Q: The target is the cyclic di-GMP phosphodiesterase response regulator RpfG, from Planctomycetota: MVIKTPKPYELLIADDSRRFRETLRELLEPEEGLRLHEVESGEEAIEYAQDVKIDIVLLDMHMHVMTGLETLRELKCLDALRPCILITSEATEKLRQDALEADAWSVLSKPVYRAELRLTVSEALQDAYQNPGASDLGSVATGF

The starting design is a 94-residue minibinder: HLNLTQAELEAIFEIAHKFLLKMQRKGKDISKEKFDAFYEKFKAKDPFLAQVFKDLFDKALKEEEAANPDFSEAKLYTKAFERVVDFLAKELDQ

Computed backbone of the complex, before any changes:
Amino acid sequence: MVIKTPKPYELLIADDSRRFRETLRELLEPEEGLRLHEVESGEEAIEYAQDVKIDIVLLDMHMHVMTGLETLRELKCLDALRPCILITSEATEKLRQDALEADAWSVLSKPVYRAELRLTVSEALQDAYQNPGASDLGSVATGF
Amino acid sequence: HLNLTQAELEAIFEIAHKFLLKMQRKGKDISKEKFDAFYEKFKAKDPFLAQVFKDLFDKALKEEEAANPDFSEAKLYTKAFERVVDFLAKELDQ
Repeated sequence: MVIKTPKPYELLIADDSRRFRETLRELLEPEEGLRLHEVESGEEAIEYAQDVKIDIVLLDMHMHVMTGLETLRELKCLDALRPCILITSEATEKLRQDALEADAWSVLSKPVYRAELRLTVSEALQDAYQNPGASDLGSVATGF
Repeated sequence: HLNLTQAELEAIFEIAHKFLLKMQRKGKDISKEKFDAFYEKFKAKDPFLAQVFKDLFDKALKEEEAANPDFSEAKLYTKAFERVVDFLAKELDQ
């Protein structure tokens, strides 16, 4: 569930697997509050984000040449406030720690389920661009 | 599979996933103390759904204890919680 706004949020998917990008698109496509963009590598993600307004990035960990974590670090140099979510088949304790230190918003493990992906994206956008006054969601999370 | 309406399943998942996400973003394990506080708040909101969650959690915790006797209590609680959230996400996709 993505928070509706007057203009859609621009979401970038960076993953070198066409099949997995299609999966993410299918899981996210029904959301009217999102416009999806796709690139095939970390290098393309960095270049694309410099030329196009991108509000949130989904990064696959295992991309050729640049890893998702390396890409995350570069994207944070460009815009420290833009949430980046790392997606990986092996979310080890060390990877989660490295991602947290690099200021990833969160780490998702494959397989990625629809409810999990949509809630994570919605929470990230709310946290980054919505006042803590979208606190109805934040209050629920804080209260638990 | 659970004997719950779709709305009930969504409610449990949303409550549990938000808490897990909060803990993960802080880089913290779910201690027994944090779990107990979460459960008491969940129970105050909806005693029925909280009990369904607790039953799932208790089963997952026993399985984690059996599989990983060397894990600390907080690590066992964290892994059990993650398993329940994953299970609920999978149930919603069906």

Where do they meet?

A: The binder's first and fourth helices lie against a target helix bearing Ala115, Glu116, Leu119, Thr120, Glu123 and Asp127, a mixture of nonpolar and acidic surface. The target's Trp105 and Tyr113 sit in loops nearby. Any residue numbered above 94 is the target's. All structures and binding changes here are computed predictions, not laboratory observations.

Q: What happens with serine in place of the binder's Phe13 and asparagine in place of His17?

A: Both sit on the first helix, Phe13 against the target's Ala115 and Glu116, His17 against Glu116 and Leu119. The pair is expected to hurt badly, so the starting design remains the running best. No reliable bound arrangement emerges. Small polar side chains probably cover too little of the target helix, though neither change can be blamed alone.

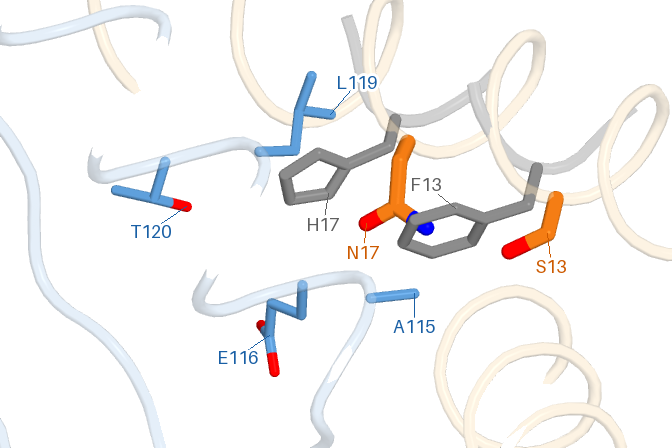
Serine in place of Phe13 and asparagine in place of His17 near Ala115, Glu116 and Leu119, with old side chains gray, new ones orange and target residues blue. Each close-up shows one of several predicted models, with close polar atoms joined by dashes; only those that persist from model to model count as bonds in the text.

Q: How about arginine in place of both Asp86 and Lys90, on the fourth helix?

A: Asp86 lies near the target's similarly charged Glu116, and Lys90 rests on Tyr113. This step is expected to help, and it becomes the running best. Arg86 forms a salt bridge with Glu116, hydrogen-bonds to the backbone of Ser109 and Pro111, and touches Tyr113, as does Arg90. Turning repulsion into attraction is the likely benefit, although the two changes are not separated.

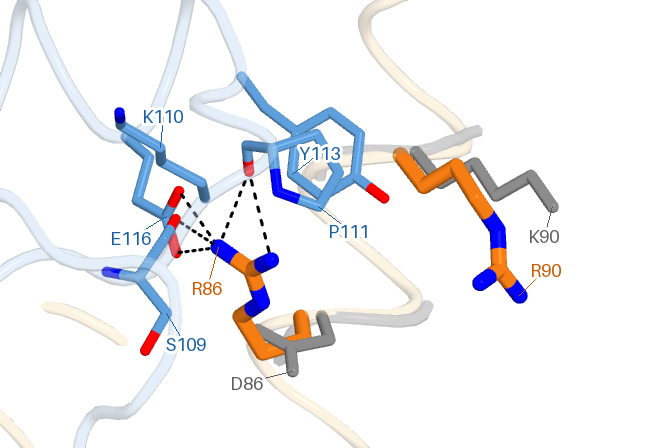
Arginine in place of Asp86 and Lys90, near the target's Ser109, Pro111, Tyr113 and Glu116.

Q: And glutamate in place of Leu21?

A: This first-helix leucine leans on the target's Trp105. The change is expected to hurt. Glutamate still reaches Trp105, but brings a negative charge close to Glu123, which probably repels it. The binder's His17 also loses touch with Glu116.

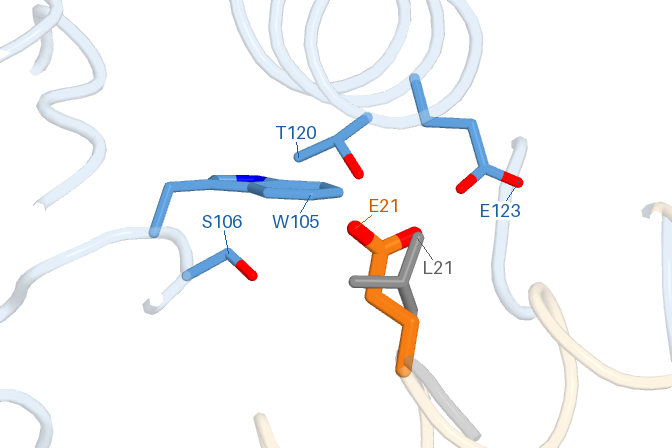
Glutamate in place of Leu21, near the target's Trp105 and Glu123.

Q: What does isoleucine in place of His17 do?

A: The histidine contacts the target's Glu116 and Leu119. Little difference is expected, so the running best stands. Isoleucine meets the same residues, suggesting that a more hydrophobic side chain is not enough by itself.

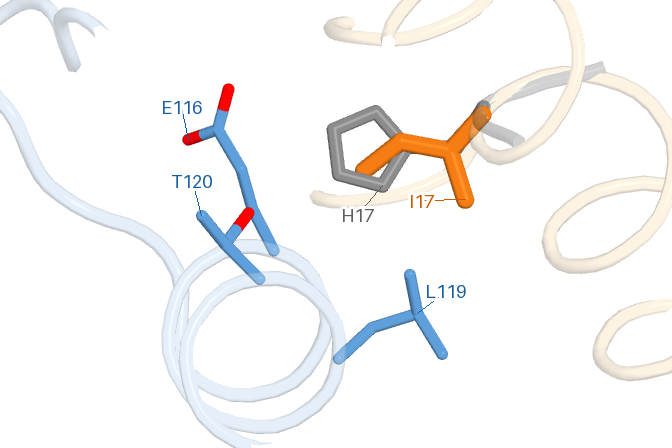
Isoleucine in place of His17, near the target's Glu116 and Leu119.

Q: And methionine in place of His17?

A: Starting from those same contacts with Glu116 and Leu119, this change is expected to help, and it joins the two arginines in the running best. Methionine keeps both partners while the binder shifts on the target. The contacts alone don't explain the gain; perhaps a flexible, unbranched chain fits better than histidine's ring or branched isoleucine.

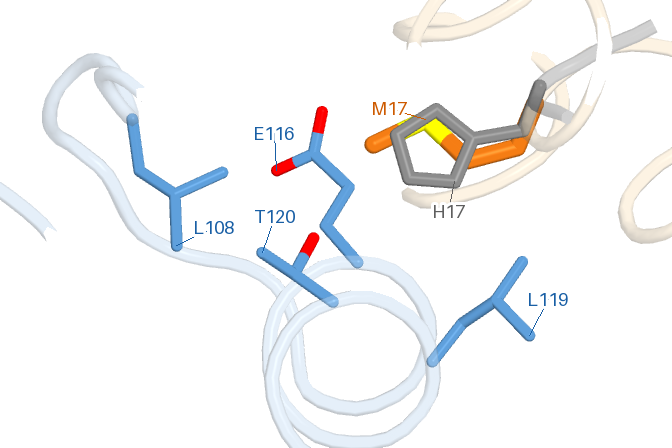
Methionine in place of His17, near the target's Leu108, Glu116 and Leu119.

Q: What about phenylalanine in place of Lys22, with leucine in place of Ala89?

A: Lys22, on the first helix, touches the target's Leu137; Ala89, on the fourth, sits against Tyr113 and Glu116. Together the changes are expected to hurt greatly. Phe22 finds no lasting partner. Leu89 adds Ala115, but the binder's Arg86 loses its hydrogen bond to Pro111 and its close fit with Tyr113 and Glu116. The leucine may crowd that arginine, though either change could contribute.

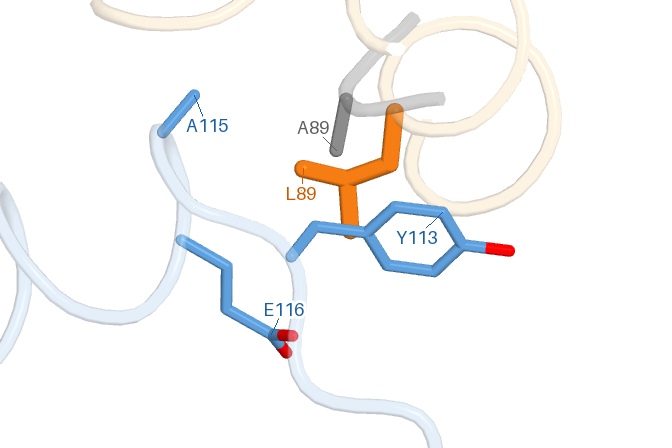
Leucine in place of Ala89, near the target's Tyr113, Ala115 and Glu116.

Q: Suppose the binder has glycine in place of Asn3 and glutamine in place of Arg83?

A: Neither Asn3, in a loop, nor Arg83, on the fourth helix, holds a contact with the target. The step is expected to be neutral and is not kept. The new residues are equally uninvolved, which probably explains it.

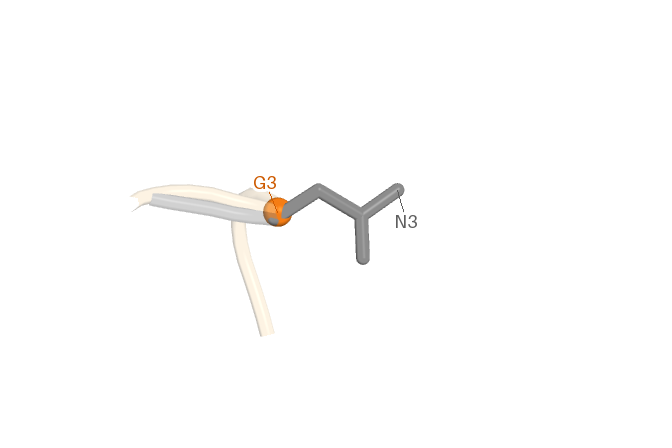
Glycine in place of Asn3, with no target residue near enough to show.

Q: How does asparagine in place of Leu21 fare?

A: In the running best, Leu21 touches the target's Trp105 and Thr120. Asparagine is expected to hurt. It hydrogen-bonds to Glu123 but gives up both of leucine's contacts, and the binder's Glu14 comes away from Leu119. The new bond apparently cannot repay the lost nonpolar contact.

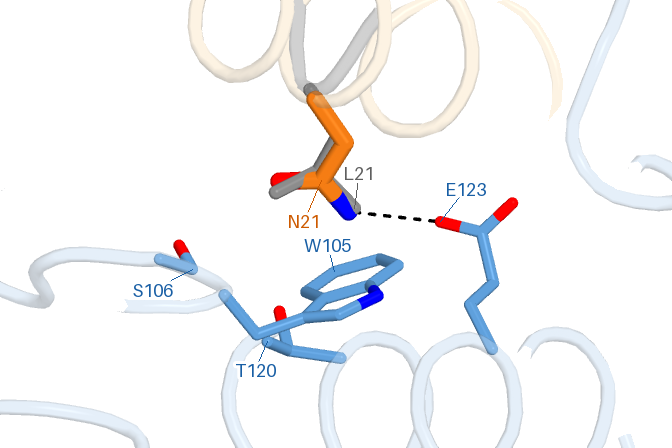
Asparagine in place of Leu21, near the target's Trp105, Thr120 and Glu123.

Q: What of valine in place of Phe13, plus arginine in place of Lys75?

A: Phe13 now covers Ala115, Glu116 and Leu119, while Lys75, on the fourth helix, forms a salt bridge with the target's Glu93. This combination is expected to hurt. Val13 only grazes Ala115 and Leu119, and Arg75 scarcely reaches that glutamate. Some contacts appear elsewhere, but the binder's Lys18 leaves Leu119 and its Arg25 loses a hydrogen bond to Trp105. Both the smaller side chain and the lost salt bridge may matter.

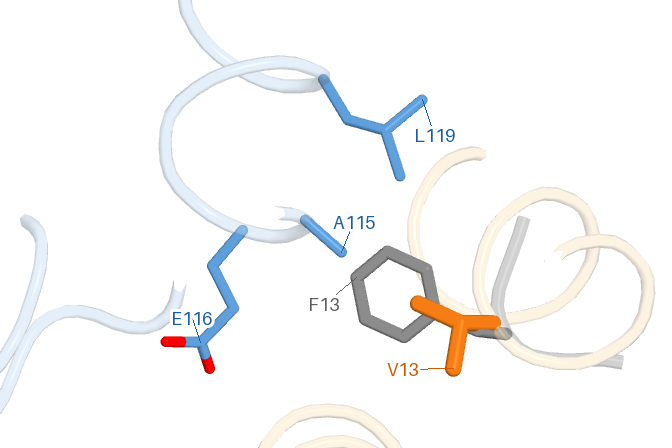
Valine in place of Phe13, near the target's Ala115, Glu116 and Leu119.

Q: And glycine in place of Leu92?

A: Leu92, near the end of the fourth helix, touches the target's Ala115. Predicted binding stays about the same, and leucine is retained. Glycine loses that contact, while the binder's Phe38 and Lys41 meet Phe144. Either the edge contact matters little or the new ones offset it.

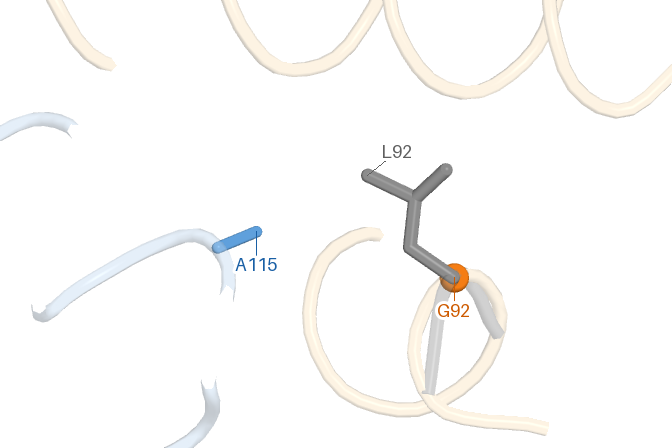
Glycine in place of Leu92, near the target's Ala115.

Q: What follows from valine in place of Leu21 and phenylalanine in place of Arg86?

A: Leu21 meets Trp105 and Thr120; Arg86 engages Glu116, Tyr113 and the backbone of Ser109 and Pro111. The step is expected to hurt severely. Val21 keeps only Trp105, and Phe86 only Tyr113. A phenyl ring cannot supply arginine's salt bridge or hydrogen bonds, and valine has less reach than leucine, so both plausibly contribute.

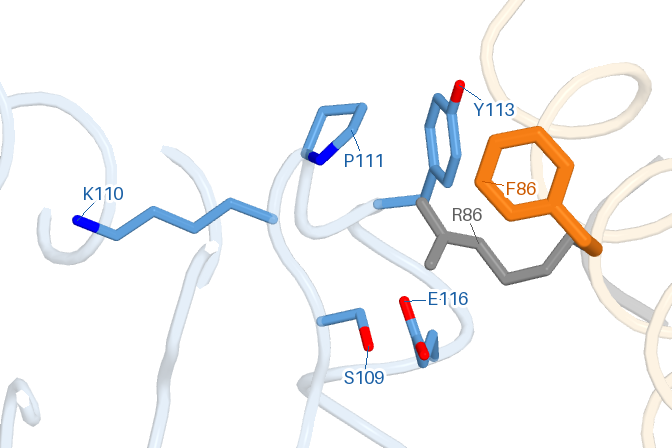
Phenylalanine in place of Arg86, near the target's Ser109, Pro111, Tyr113 and Glu116.

Q: How about tryptophan in place of Arg25?

A: From the first helix, Arg25 lies against the target's Trp105, hydrogen-bonds to its backbone and forms a salt bridge with Asp127. Replacing it is expected to hurt. Tryptophan still rests on Trp105 but makes neither polar interaction, and aromatic contact alone seems a poor substitute.

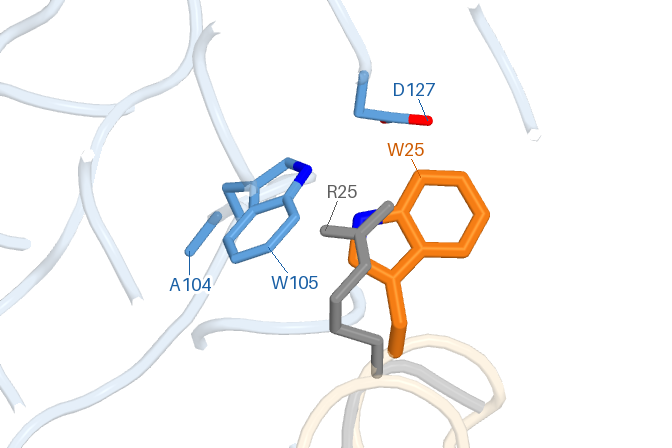
Tryptophan in place of Arg25, near the target's Trp105 and Asp127.

Q: And phenylalanine in place of Leu21, with threonine in place of Lys22?

A: Leu21 contacts Trp105 and Thr120, and Lys22 contacts Leu137. The two together are expected to hurt. All those contacts survive, and Phe21 adds Leu119 and Glu123, but the binder's Lys18 loses Leu119. The ring may displace its neighbor, though threonine's share is unknown.

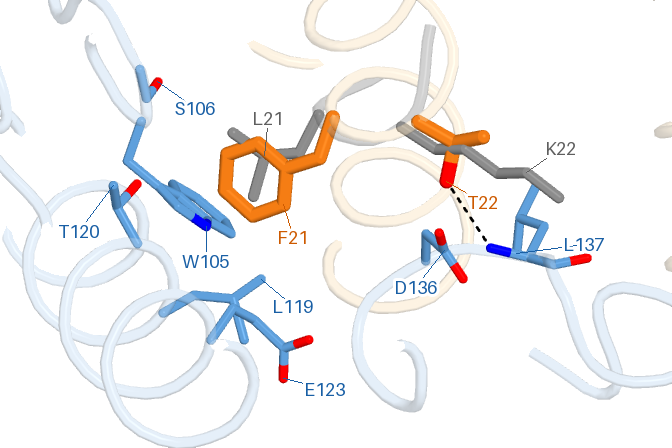
Phenylalanine in place of Leu21 and threonine in place of Lys22, near the target's Trp105, Leu119, Glu123 and Leu137.

Q: What does arginine in place of Leu21 give?

A: Leucine's partners are again Trp105 and Thr120, and the change is expected to hurt. Arginine keeps both, adding a hydrogen bond to Thr120 and a salt bridge with Glu123, while the binder's Glu14 loses Leu119. These contacts don't readily explain the result; partly burying a charge may cost more than the new bonds return.

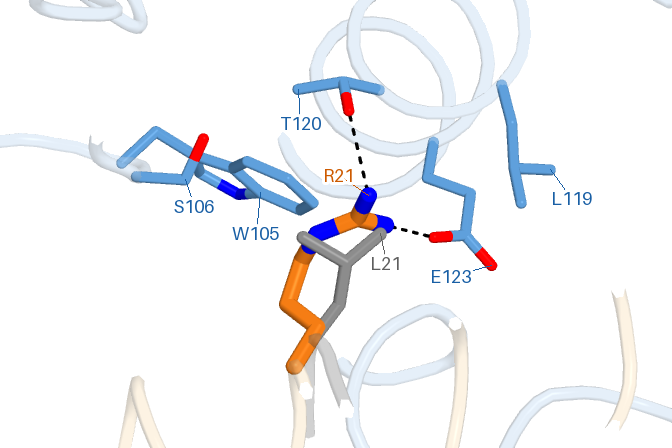
Arginine in place of Leu21, near the target's Trp105, Thr120 and Glu123.

Q: And tyrosine in place of Leu21?

A: At the same spot against Trp105 and Thr120, tyrosine is expected to hurt a great deal. It retains both, reaches Leu119 and hydrogen-bonds to Thr120, so lost contacts are not the explanation. Possibly a rigid ring with a polar tip fits poorly in a space that suits leucine.

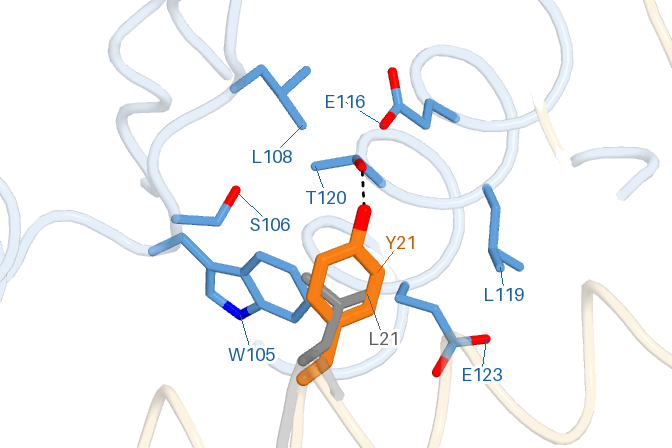
Tyrosine in place of Leu21, near the target's Trp105, Leu119 and Thr120.

Q: What about arginine in place of Met17 and tyrosine in place of Arg25?

A: Met17 lies against Glu116 and Leu119, while Arg25 holds Trp105 and Asp127. This pair is expected to hurt heavily. Arg17 keeps methionine's contacts, forms a salt bridge with Glu116 and hydrogen-bonds to Thr120. Tyr25 touches Trp105 without the backbone bond or the Asp127 bridge, and the binder's Phe13 loses Leu119. Those losses probably outweigh the gains, with both changes potentially responsible.

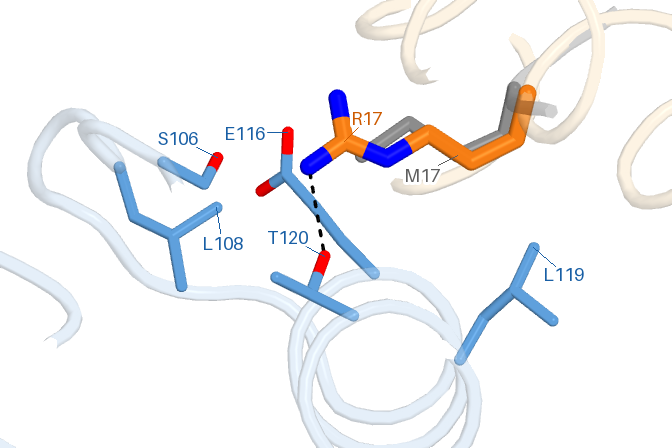
Arginine in place of Met17, near the target's Glu116, Leu119 and Thr120.

Q: How does asparagine in place of Met17 compare?

A: Methionine spans the target's Glu116 and Leu119, and exchanging it is expected to hurt. Asparagine keeps only Leu119, and the binder's Leu21 slips off Trp105. It is probably too short and polar to fill the same space.

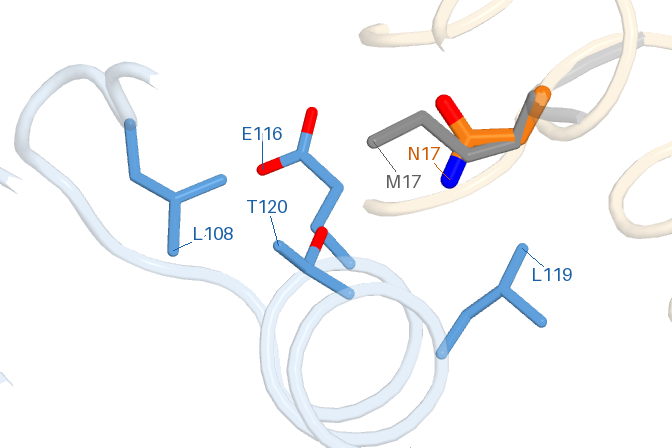
Asparagine in place of Met17, near the target's Glu116 and Leu119.

Q: And arginine in place of Lys22?

A: Lys22 touches the target's Leu137. No real change is expected, so lysine stays. Arginine instead lies against Phe144 and hydrogen-bonds to its backbone, apparently an even trade along the target's tail.

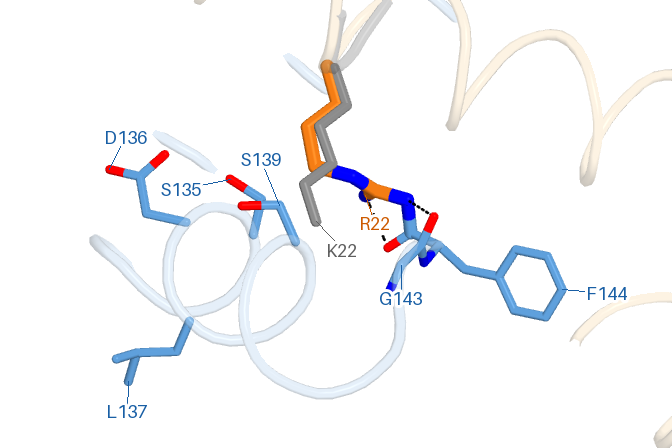
Arginine in place of Lys22, near the target's Leu137 and Phe144.

Q: What does arginine in place of Met17 do by itself?

A: Compared with methionine against Glu116 and Leu119, it is expected to hurt. Arginine touches Leu119 and hydrogen-bonds to Thr120, but here has no contact with Glu116. Length and flexibility seem insufficient when the side chain ends in a charge.

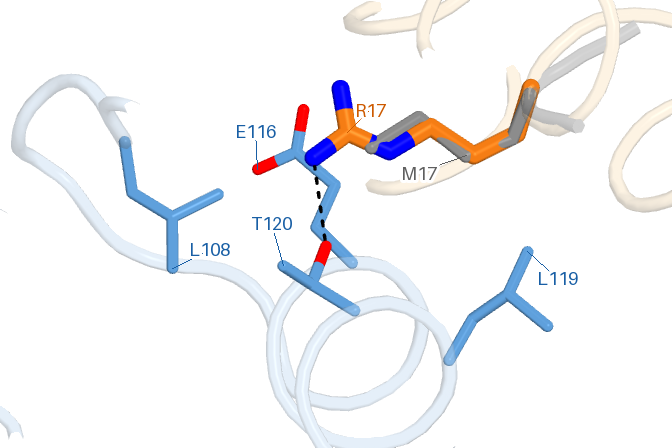
Arginine in place of Met17, near the target's Leu108, Glu116, Leu119 and Thr120.

Q: Which design comes out best overall?

A: The one with methionine in place of His17 and arginine in place of both Asp86 and Lys90. It is predicted to bind far better than the starting design, with a confidently modelled interface. Its sequence is: HLNLTQAELEAIFEIAMKFLLKMQRKGKDISKEKFDAFYEKFKAKDPFLAQVFKDLFDKALKEEEAANPDFSEAKLYTKAFERVVRFLARELDQ

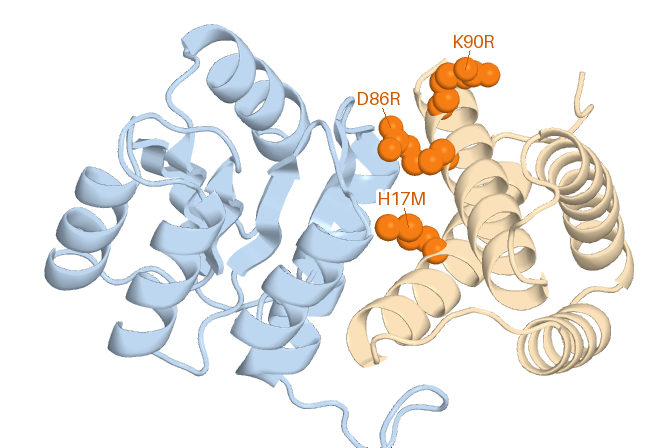
The whole final complex, with the target pale blue, the binder pale orange and the side chains that differ from the start as orange spheres.

Q: What does this target want from a binder?

A: On the binder's first helix, the predictions favor nonpolar side chains of particular shapes: Phe13 over the target's Ala115, Glu116 and Leu119, flexible Met17 beside it, and Leu21 against Trp105 and Thr120. The case for Phe13 rests on paired changes. Positive charges border this patch, with Lys18 meeting Glu123 and Arg25 linking Asp127 to the Trp105 backbone.

On the fourth helix, they favor Arg86, which pairs with Glu116 and bonds to the target's backbone, a small Ala89 next to it, and Lys75 facing the target's Glu93, though these too change only in pairs. The binder's Arg90 and Asp93 rest on Tyr113, with Asp93 also bonding to the Arg114 backbone. Binder positions 3, 83 and 92 appear tolerant, and 22 accepts arginine.

The predictions argue against acidic residues facing Glu116 or Glu123, small side chains at 13, asparagine or arginine at 17, and aromatic replacements for Arg25 or Arg86. At 21, they favor leucine over charged, polar or aromatic side chains, even those that make more contacts.